The target is a Dabb family protein from Chloroflexota.

Target sequence: MRLPLPEPGPATESVTAPRPLTHVVLFKLQDRSNDNVQRAAAMLRSLAGVVPTLREIEVGVNVVVSARAYDIALVTRFDSLADMEAYQIHPRHQAVSATMRELSEAIVAVDYESAQPS

Starting nanobody, numbered sequentially like the target: QVQLVESGGGLVQSGDSLRLSCTASGRGFSLMDLGWYRQAPGKRRELVADIGSDGNTKYADSVKGRFTISRDNTKDTVYLQMNSLKPEDTAVYYCNAFLQRGMELYWGKGTQVTVSS

Folding the sequences together gives this model.
């Protein structure tokens, strides 16, 4: 009556298929006052909706005080490495980047393949 | 990784000149924007001079006409020539390198400049 579902075939190569990417940047500011941290976070949030390849953006302000803590996290998601590279050369990113250079004591990043797209 | 090492600081008298040097190790110096910042006790770190990868320069108003930033990409070195030094120029001077594309930020450990009256 019903045939069993076919077994999945061997995985086809997807050498050209894009791999979703998550780009995380942590900022430690020179002036760590709450007002300055909030202004910097707002500037980073201004990237939302303006960069065509930027799929998701979250900007978080640290709420746990510790010696190792940074002040701001920027979490961004892209459909591919190429889309992240396009974001990085976008004029709005360049303007934000120049300002974050002046405000920051330290910037660190990690880039990883996103686990599952939302 | 880029490491920055400053040199040329010291104790001088008002009106004297000093030349600061900052040598970078690692790759990509010619692509970086380079700058000198300074921090006096109890003050925020402030920009003194910046030189872009394109060679364009910017200066703080307090140092215009007295200080000159330059770079030598064959030696991976950025310089700050400081003329007509004033006691107000007393600070720790930090070399800064920035690769804008990835927001790669590097600071030197700093060199002390002290200008006595």
């Amino acid at each position: 009556m019903r045939l069993p579902l076919p077994e999945p075939g061997p995985a086809t190569e997807s050498v050209t298929a894009p791999r979703p990417l998550t780009h995380v940047v942590l900022f430690k500011l020179q002036d760590r006052s709450n007002d300055n941290v909030q202004r910097a976070a707002a500037m980073l949030r201004s990237l939302a909706g303006v960069v065509p390849t930027l799929r998701e953006i979250e900007v978080g302000v640290n709420v746990v005080v510790s010696a190792r803590a940074y002040d701001i996290a920027l979490v961004t998601r892209f459909d591919s490495l190429a889309d992240m590279e396009a974001y990085q050369i976008h004029p709005r990113h360049q303007a934000v980047s120049a300002t974050m250079r002046e405000l920051s004591e330290a910037i660190v990043a990690v880039d990883y393949e996103s686990a599952q797209p939302s | 990784q880029v490491q920055l090492v400053e040199s040329g600081g010291g104790l001088v008298q008002s009106g004297d000149s000093l030349r600061l040097s900052c040598t970078a190790s690692g790759r990509g110096f010619s692509l970086m924007d380079l700058g000198w910042y300074r921090q006096a006790p109890g003050k925020r770190r402030e920009l003194v001079a910046d030189i872009g990868s394109d060679g364009n320069t910017k200066y703080a108003d307090s140092v215009k006409g007295r200080f000159t930033i330059s770079r030598d990409n064959t030696k991976d070195t950025v310089y700050l020539q400081m003329n007509s030094l004033k006691p107000e120029d007393t600070a720790v001077y930090y070399c800064n390198a920035f690769l804008q594309r990835g927001m790669e930020l590097y600071w030197g450990k700093g060199t002390q400049v002290t200008v006595s009256s």

All structures and binding outcomes here are computational estimates, and none has been tested by experiment.

Gln100Leu, in CDR3 of the nanobody, ranks worse than the starting design. The glutamine rests against target Gln94, and its backbone hydrogen-bonds to target Ser97. Leucine keeps both interactions and adds packing against Ser97 and Ala98 on the same helix. That looks like a better fit, so the contacts don't explain the result, and the starting design remains the incumbent.

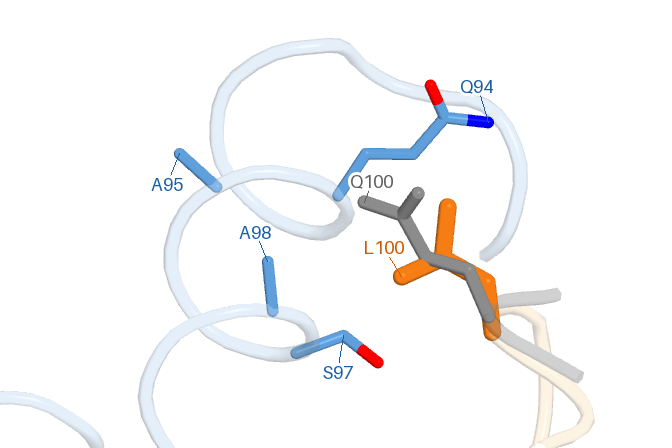
Gln100Leu beside target Gln94, Ala95, Ser97 and Ala98, with the old side chain in gray, the new one in orange and target residues in blue. Throughout, dashed lines are the polar contacts of just the one model drawn; the discussion ignores those that don't recur across predictions.

Leu99Asn, one position earlier in CDR3, leaves predicted binding essentially unchanged. Neither side chain makes a lasting contact with the target, which probably explains why a greasy residue can give way to a polar one. The neighboring Gln100 loses its packing against target Gln94 at little apparent cost. Leu99 stays.

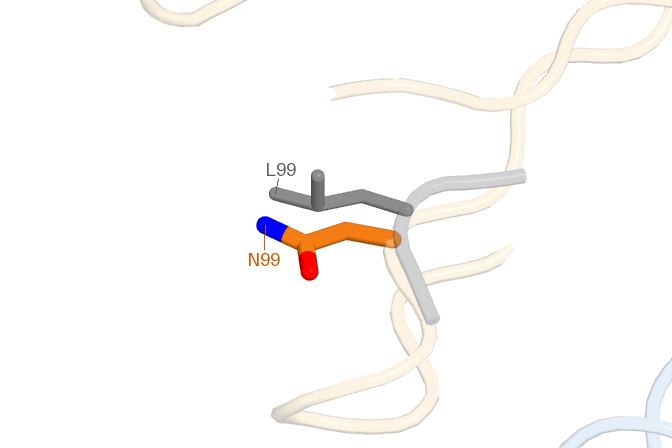
Leu99Asn, with no target residue near enough to be drawn.

Asn96Asp, also in CDR3, is computed to be unfavorable. The asparagine's hydrogen bond to target Arg101 becomes a salt bridge, but the nanobody's framework Arg45 loses its own salt bridge with target Glu105. Nanobody Asp50 already pairs with that target arginine, so a second carboxylate may add too little to cover the loss. Asn96 is retained.

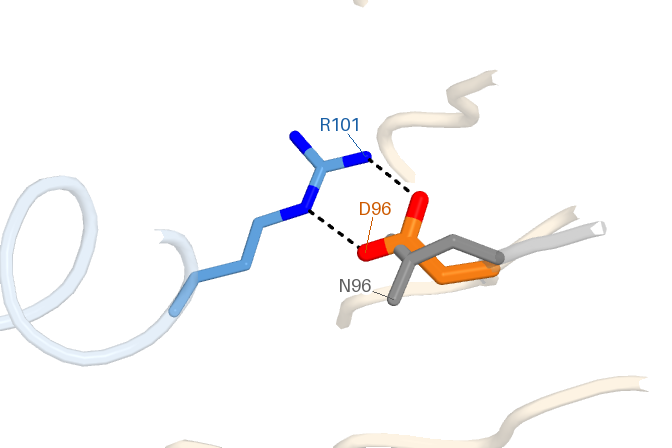
Asn96Asp next to target Arg101.

With Leu34Ser in CDR1, the modelled interface deteriorates sharply. The leucine only grazes target Arg101, yet the serine variant cannot be placed on the target with confidence. This position usually points into a nanobody's core, so a small polar residue may remove support from beneath the loop. The incumbent stands.

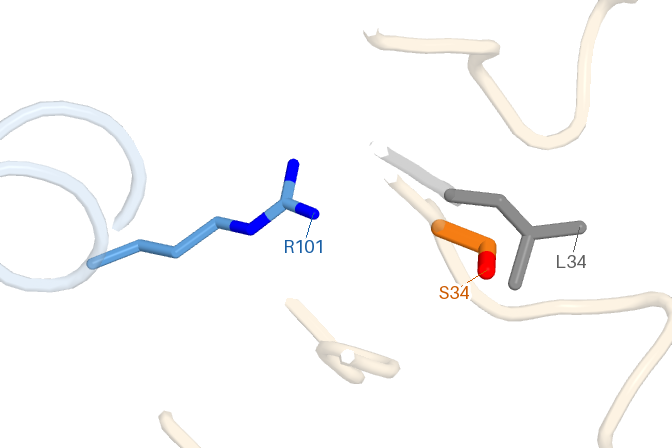
Leu34Ser near target Arg101.

Gly35Leu, Asp50Ile, Phe98Asn and Leu105Glu together rank far worse, and the modelling finds no reliable binding mode. In the incumbent, Gly35 of CDR1 lies at the edge of target Arg101, and Asp50 of CDR2 forms a salt bridge with it. In CDR3, Phe98 lies against target Ser97 and Arg101, and Leu105 against target Ser104 and Ile107. The variant removes a charge partner, fills a small space and turns two hydrophobic residues polar. Any of these could be responsible, and all are discarded.

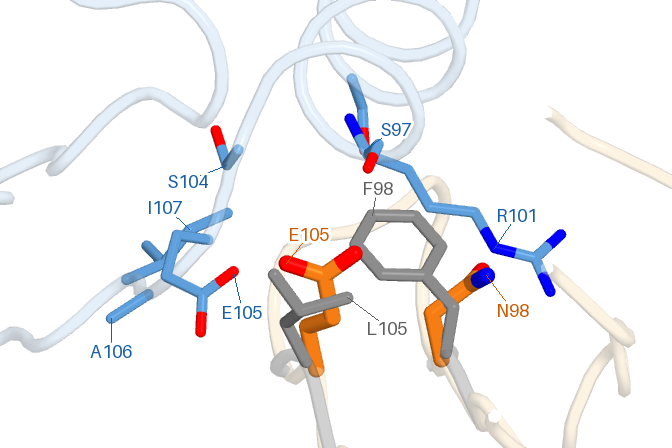
Leu105Glu and Phe98Asn laid onto the earlier design's pose, with target Ser97, Arg101, Ser104, Glu105, Ala106 and Ile107.

Gly35Tyr on its own is predicted to destabilize the complex. Where glycine hardly reaches target Arg101, tyrosine packs against it and forms a hydrogen bond. Nanobody Tyr37 also gains a hydrogen bond to that arginine, Met103 reaches target Val96, and Leu105 trades target Ser104 for Arg101. However, the Asp50 salt bridge disappears. The ring seems to rearrange a site that was already well arranged, and Gly35 stays.

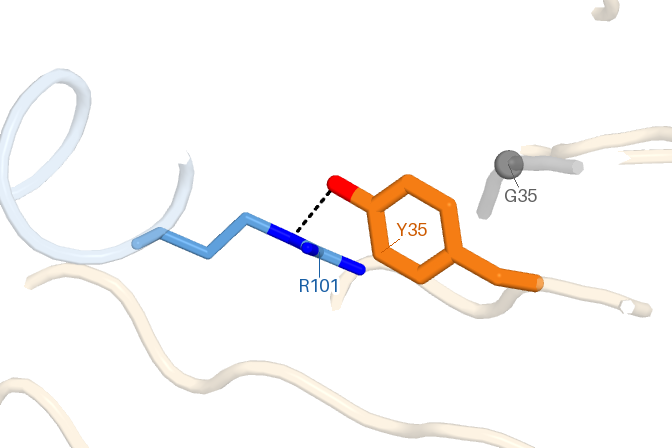
Gly35Tyr alongside target Arg101.

Met32Tyr, Leu34Val, Ser53Pro and Gln100Leu in combination improve predicted binding, and this variant becomes the incumbent. Position 32 in CDR1 and position 53 in CDR2 have no persistent target contact before or after. Val34 brushes target Arg101 as leucine did and, unlike serine, stays hydrophobic. Leu100 again extends the packing from target Gln94 to Ser97 and Ala98. Since Gln100Leu alone ranked worse, the gain presumably depends on one or more of its companions, perhaps through loop shape, but the contacts don't say which.

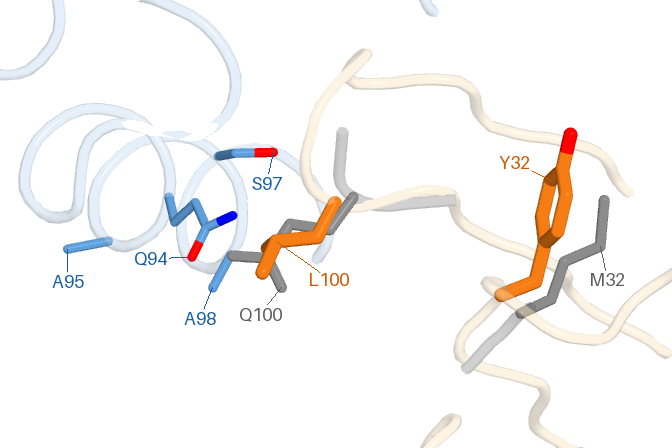
Gln100Leu and Met32Tyr, with target Gln94, Ala95, Ser97 and Ala98.

Asp33Leu in CDR1 is predicted to stabilize the complex further and is carried forward. In the incumbent, the aspartate makes only glancing contact with target Arg101, despite their opposite charges. Leucine packs against it, while Leu100 loses its contact with target Gln94. Arginine has a long hydrocarbon stem and a flat charged head, and covering those surfaces is probably worth more here than an acid that forms no salt bridge.

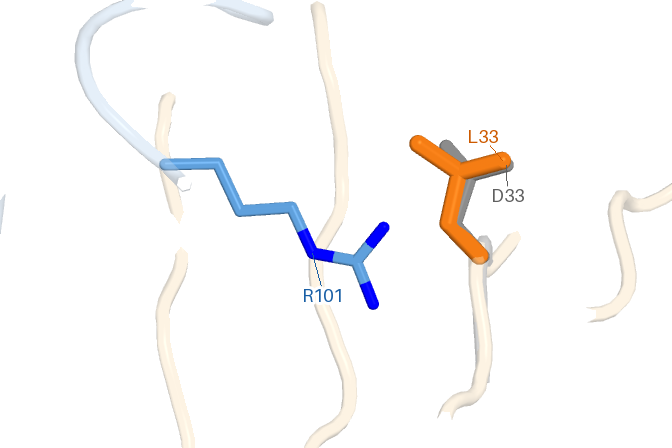
Asp33Leu beside target Arg101.

Leu33Trp, Asp50Glu, Asn96Gln and Arg101Asn, all in the nanobody, greatly reduce predicted binding. Tryptophan gives up the packing that leucine had on target Arg101, though Glu50 keeps the salt bridge and Gln96 the hydrogen bond. The nanobody's own Arg101, in CDR3, had leaned on target Gln88, and its replacement hydrogen-bonds to target Gln94 instead. Nanobody Met103 also loses target Ile107. Enlarging three residues around one target arginine may crowd it, but the effects can't be separated. None is kept.

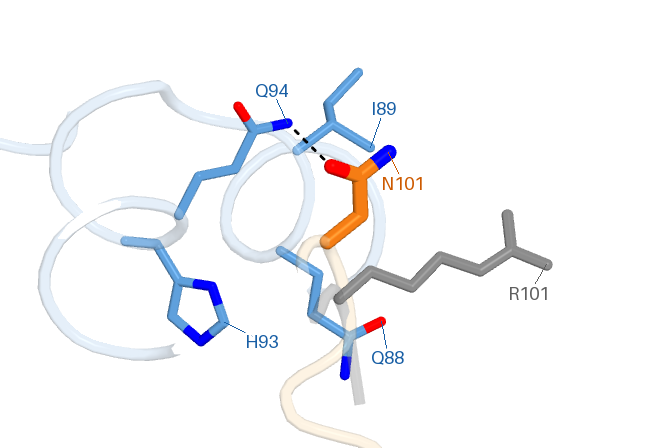
The nanobody's Arg101Asn mutation, with target Gln88, Ile89, His93 and Gln94.

For Asp50Asn, Asn96Gln, Leu99Ile and Leu100Glu, the computed result is strongly unfavorable. Neutral Asn50 loses the salt bridge to target Arg101, Gln96 bonds to that residue's backbone, and Ile99 loses a faint contact with target Ser97. Glu100 exchanges leucine's packing on target Ser97 and Ala98 for contact with Gln88 and hydrogen bonds to His93 and Ser97.

The whole nanobody shifts. Its Tyr37, Arg45 and Leu105 find new contacts, but Leu33 leaves target Arg101, Phe98 leaves target Ser97, and its own Arg101 leaves target Gln88. The lost charge pair is a plausible contributor, though it isn't tested alone. The incumbent is unchanged.

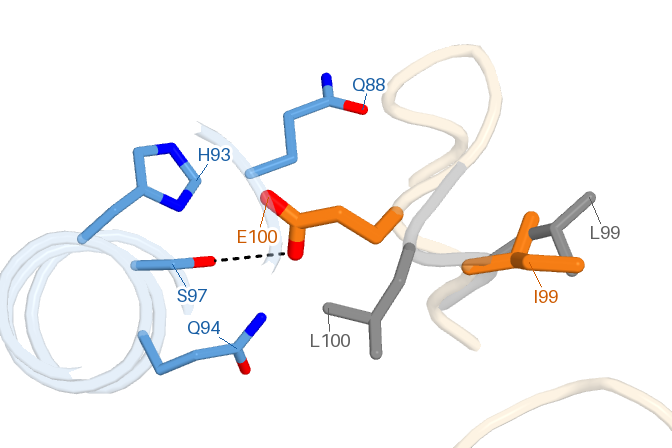
Leu100Glu and Leu99Ile, with the old binder laid onto the new pose, beside target Gln88, His93, Gln94 and Ser97.

Asn96Arg ranks far worse and is dropped. Asparagine hydrogen-bonds to target Arg101, whereas the arginine variant yields no dependable model of the complex. A long, positive side chain facing another arginine probably brings both crowding and repulsion. Since aspartate also lost ground here, this position seems to suit a small, neutral, polar residue.

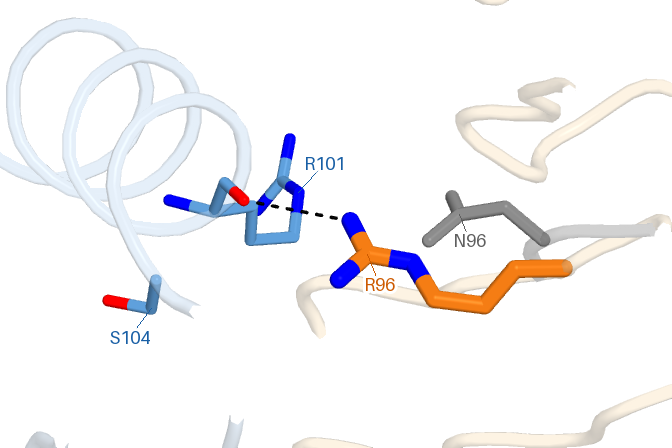
Asn96Arg near target Arg101 and Ser104.

The CDR3 pair Arg101Tyr and Leu105Trp is predicted to destabilize the complex severely, again leaving its arrangement uncertain. In the incumbent, nanobody Arg101 rests on target Gln88, and Leu105 fits against target Ser104, Ala106 and Ile107 where a loop runs into a strand. Tryptophan may be too bulky for that spot, although the tyrosine could equally be responsible. Both original residues stay.

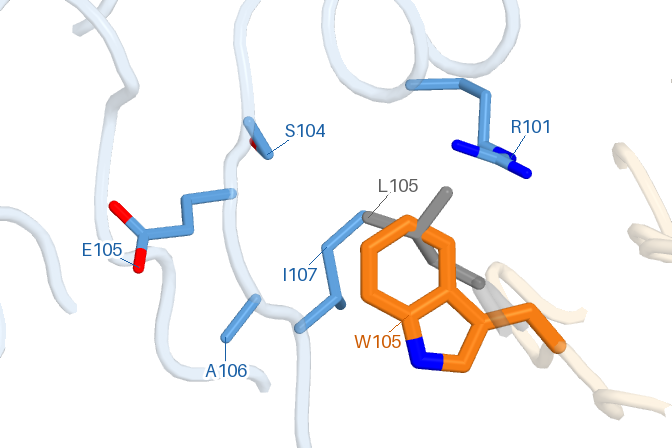
Leu105Trp with target Arg101, Ser104, Glu105, Ala106 and Ile107.

With Phe98Tyr and Gly102Asn, both in CDR3, the modelled interface improves, giving a new incumbent. Tyrosine preserves the ring's packing on target Ser97 and Arg101 and adds hydrogen bonds to the side chain and backbone of Ser97. Asn102 merely skims target Gln88, as glycine did. The added hydroxyl is the more obvious explanation, since it gives the serine a polar partner without sacrificing the ring, but neither mutation is tested separately.

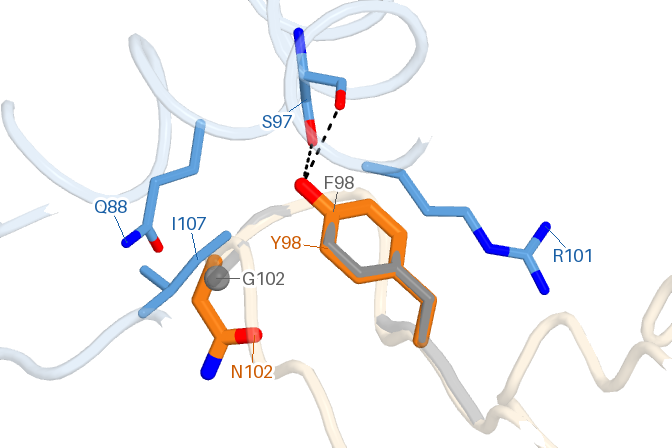
Phe98Tyr and Gly102Asn among target Gln88, Ser97, Arg101 and Ile107.

Asn102His makes no appreciable difference to predicted binding. Both residues have only marginal contact with target Gln88, and framework Tyr37 gains some packing against target Glu102. This CDR3 position appears to be a tolerant one at the rim of the interface. Asn102 is retained.

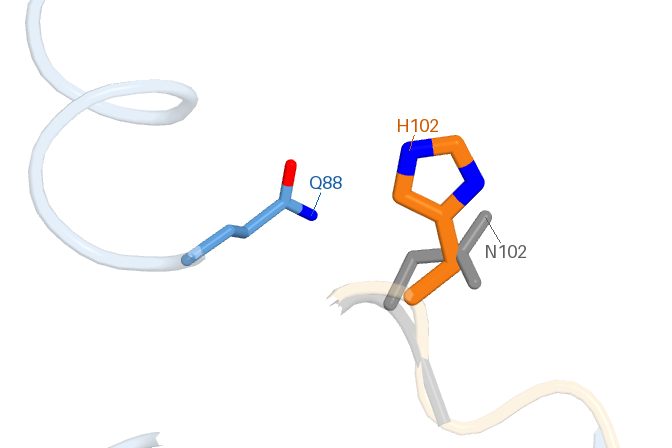
Asn102His near target Gln88.

Asp50Glu alone is computed to be highly unfavorable. The salt bridge with target Arg101 survives, but nanobody Tyr37 loses the hydrogen bond it makes to target Glu102 in the incumbent. Glutamate's extra methylene probably forces the charge pair into a different geometry and disturbs its neighbors. The same charge is apparently not enough when the reach changes, so Asp50 stays.

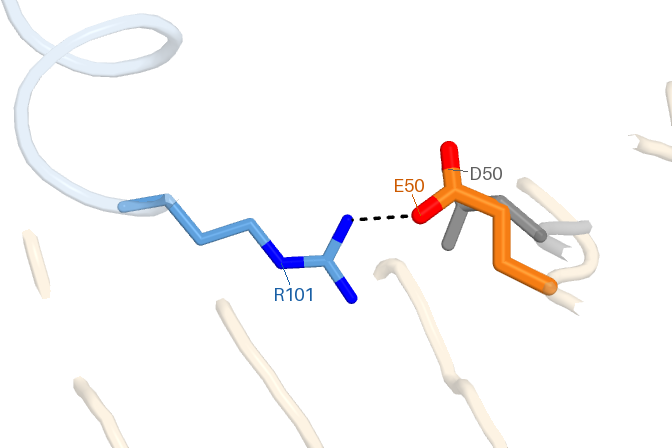
Asp50Glu facing target Arg101.

Leu33Glu with Leu100Pro reduces predicted binding. Glu33 replaces packing on target Arg101 with a salt bridge. Pro100 keeps the backbone hydrogen bond to target Ser97 but loses the packing that leucine has on Gln94, Ser97 and Ala98 in the incumbent. In the framework, Tyr37 gains packing on target Glu102, and Trp107 moves its hydrogen bond from the backbone of target Glu105 to that of Ser104. The new salt bridge apparently fails to offset the lost hydrophobic contact, though either mutation could carry the cost. Neither is adopted.

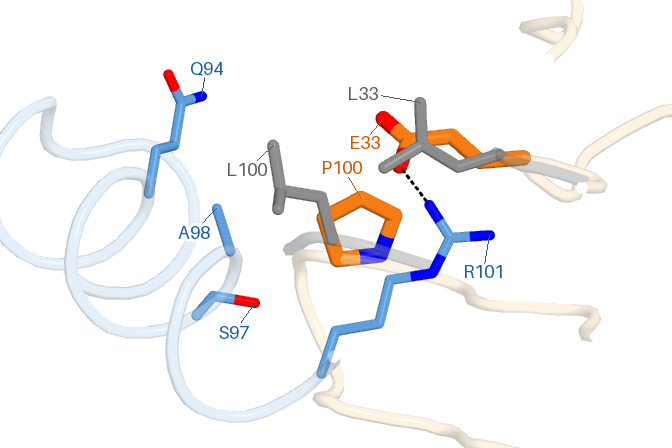
Leu100Pro and Leu33Glu, with target Gln94, Ser97, Ala98 and Arg101.

Gly35Ser plus Leu100Ile ranks far worse and is set aside. Ser35 gains a hydrogen bond to target Arg101, but nanobody Asn96 loses its own, and Tyr37 loses its bond to target Glu102. Ile100 holds on to target Gln94 and the backbone bond to Ser97, yet no longer packs against Ser97 or Ala98, while Met103 picks up target Val96. Serine may displace an existing partner of the arginine, as tyrosine seemed to, and isoleucine's branch near the backbone may fit the helix poorly. Their shares of the loss are unknown.

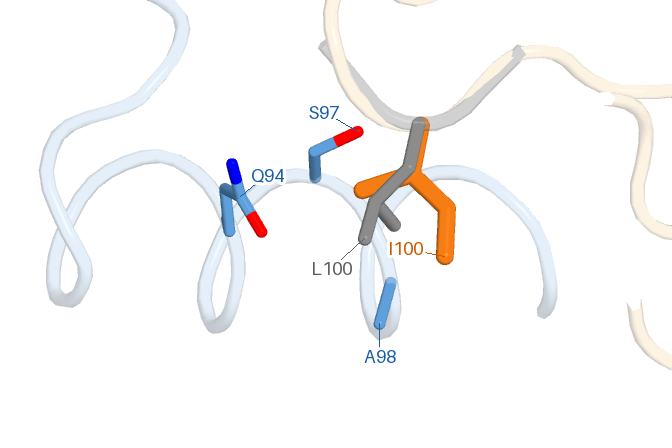
Leu100Ile against target Gln94, Ser97 and Ala98.

The best design overall carries Met32Tyr, Asp33Leu, Leu34Val, Ser53Pro, Phe98Tyr, Gln100Leu and Gly102Asn. It ranks far better than the start, and its interface is modelled with confidence.

Final sequence: QVQLVESGGGLVQSGDSLRLSCTASGRGFSLYLVGWYRQAPGKRRELVADIGPDGNTKYADSVKGRFTISRDNTKDTVYLQMNSLKPEDTAVYYCNAYLLRNMELYWGKGTQVTVSS

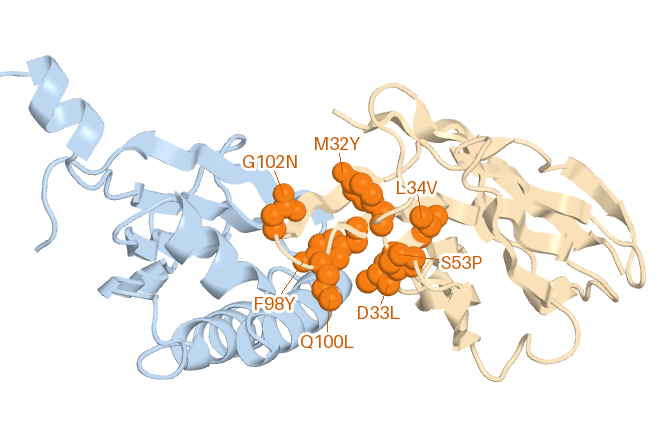
The whole final complex, with the target in pale blue, the nanobody in pale orange and the side chains that differ from the start as orange spheres.

The predictions favor a binder built around target Arg101, with a short acid at nanobody position 50, a small neutral amide at 96, and leucine at 33 and an aromatic ring at 98 to cover it. Glycine at 35 appears to leave the room this arrangement needs, and position 34 is best kept hydrophobic.

Along the target helix, the favored design has Tyr98 hydrogen-bonding to Ser97 and Leu100 lying over Gln94, Ser97 and Ala98, although that leucine is favorable only alongside other mutations. Nanobody Arg101 rests on target Gln88. Medium-sized hydrophobic residues cover the adjoining patch, with Met103 on target Phe27, His93, Ser97 and Ile107, and Leu105 on target Ser104, Ala106 and Ile107. The framework supplies polar partners: Tyr37 for target Glu102, and Arg45 and Trp107 for the side chain and backbone of target Glu105, respectively. Nanobody positions 99 and 102 look tolerant.

The predictions argue against lengthening Asp50, putting either charge at 96, adding a side chain at 35 or making 34 polar. They also warn against simply adding salt bridges or hydrogen bonds to target Arg101, because in these models a new one tends to come with the loss of an existing interaction.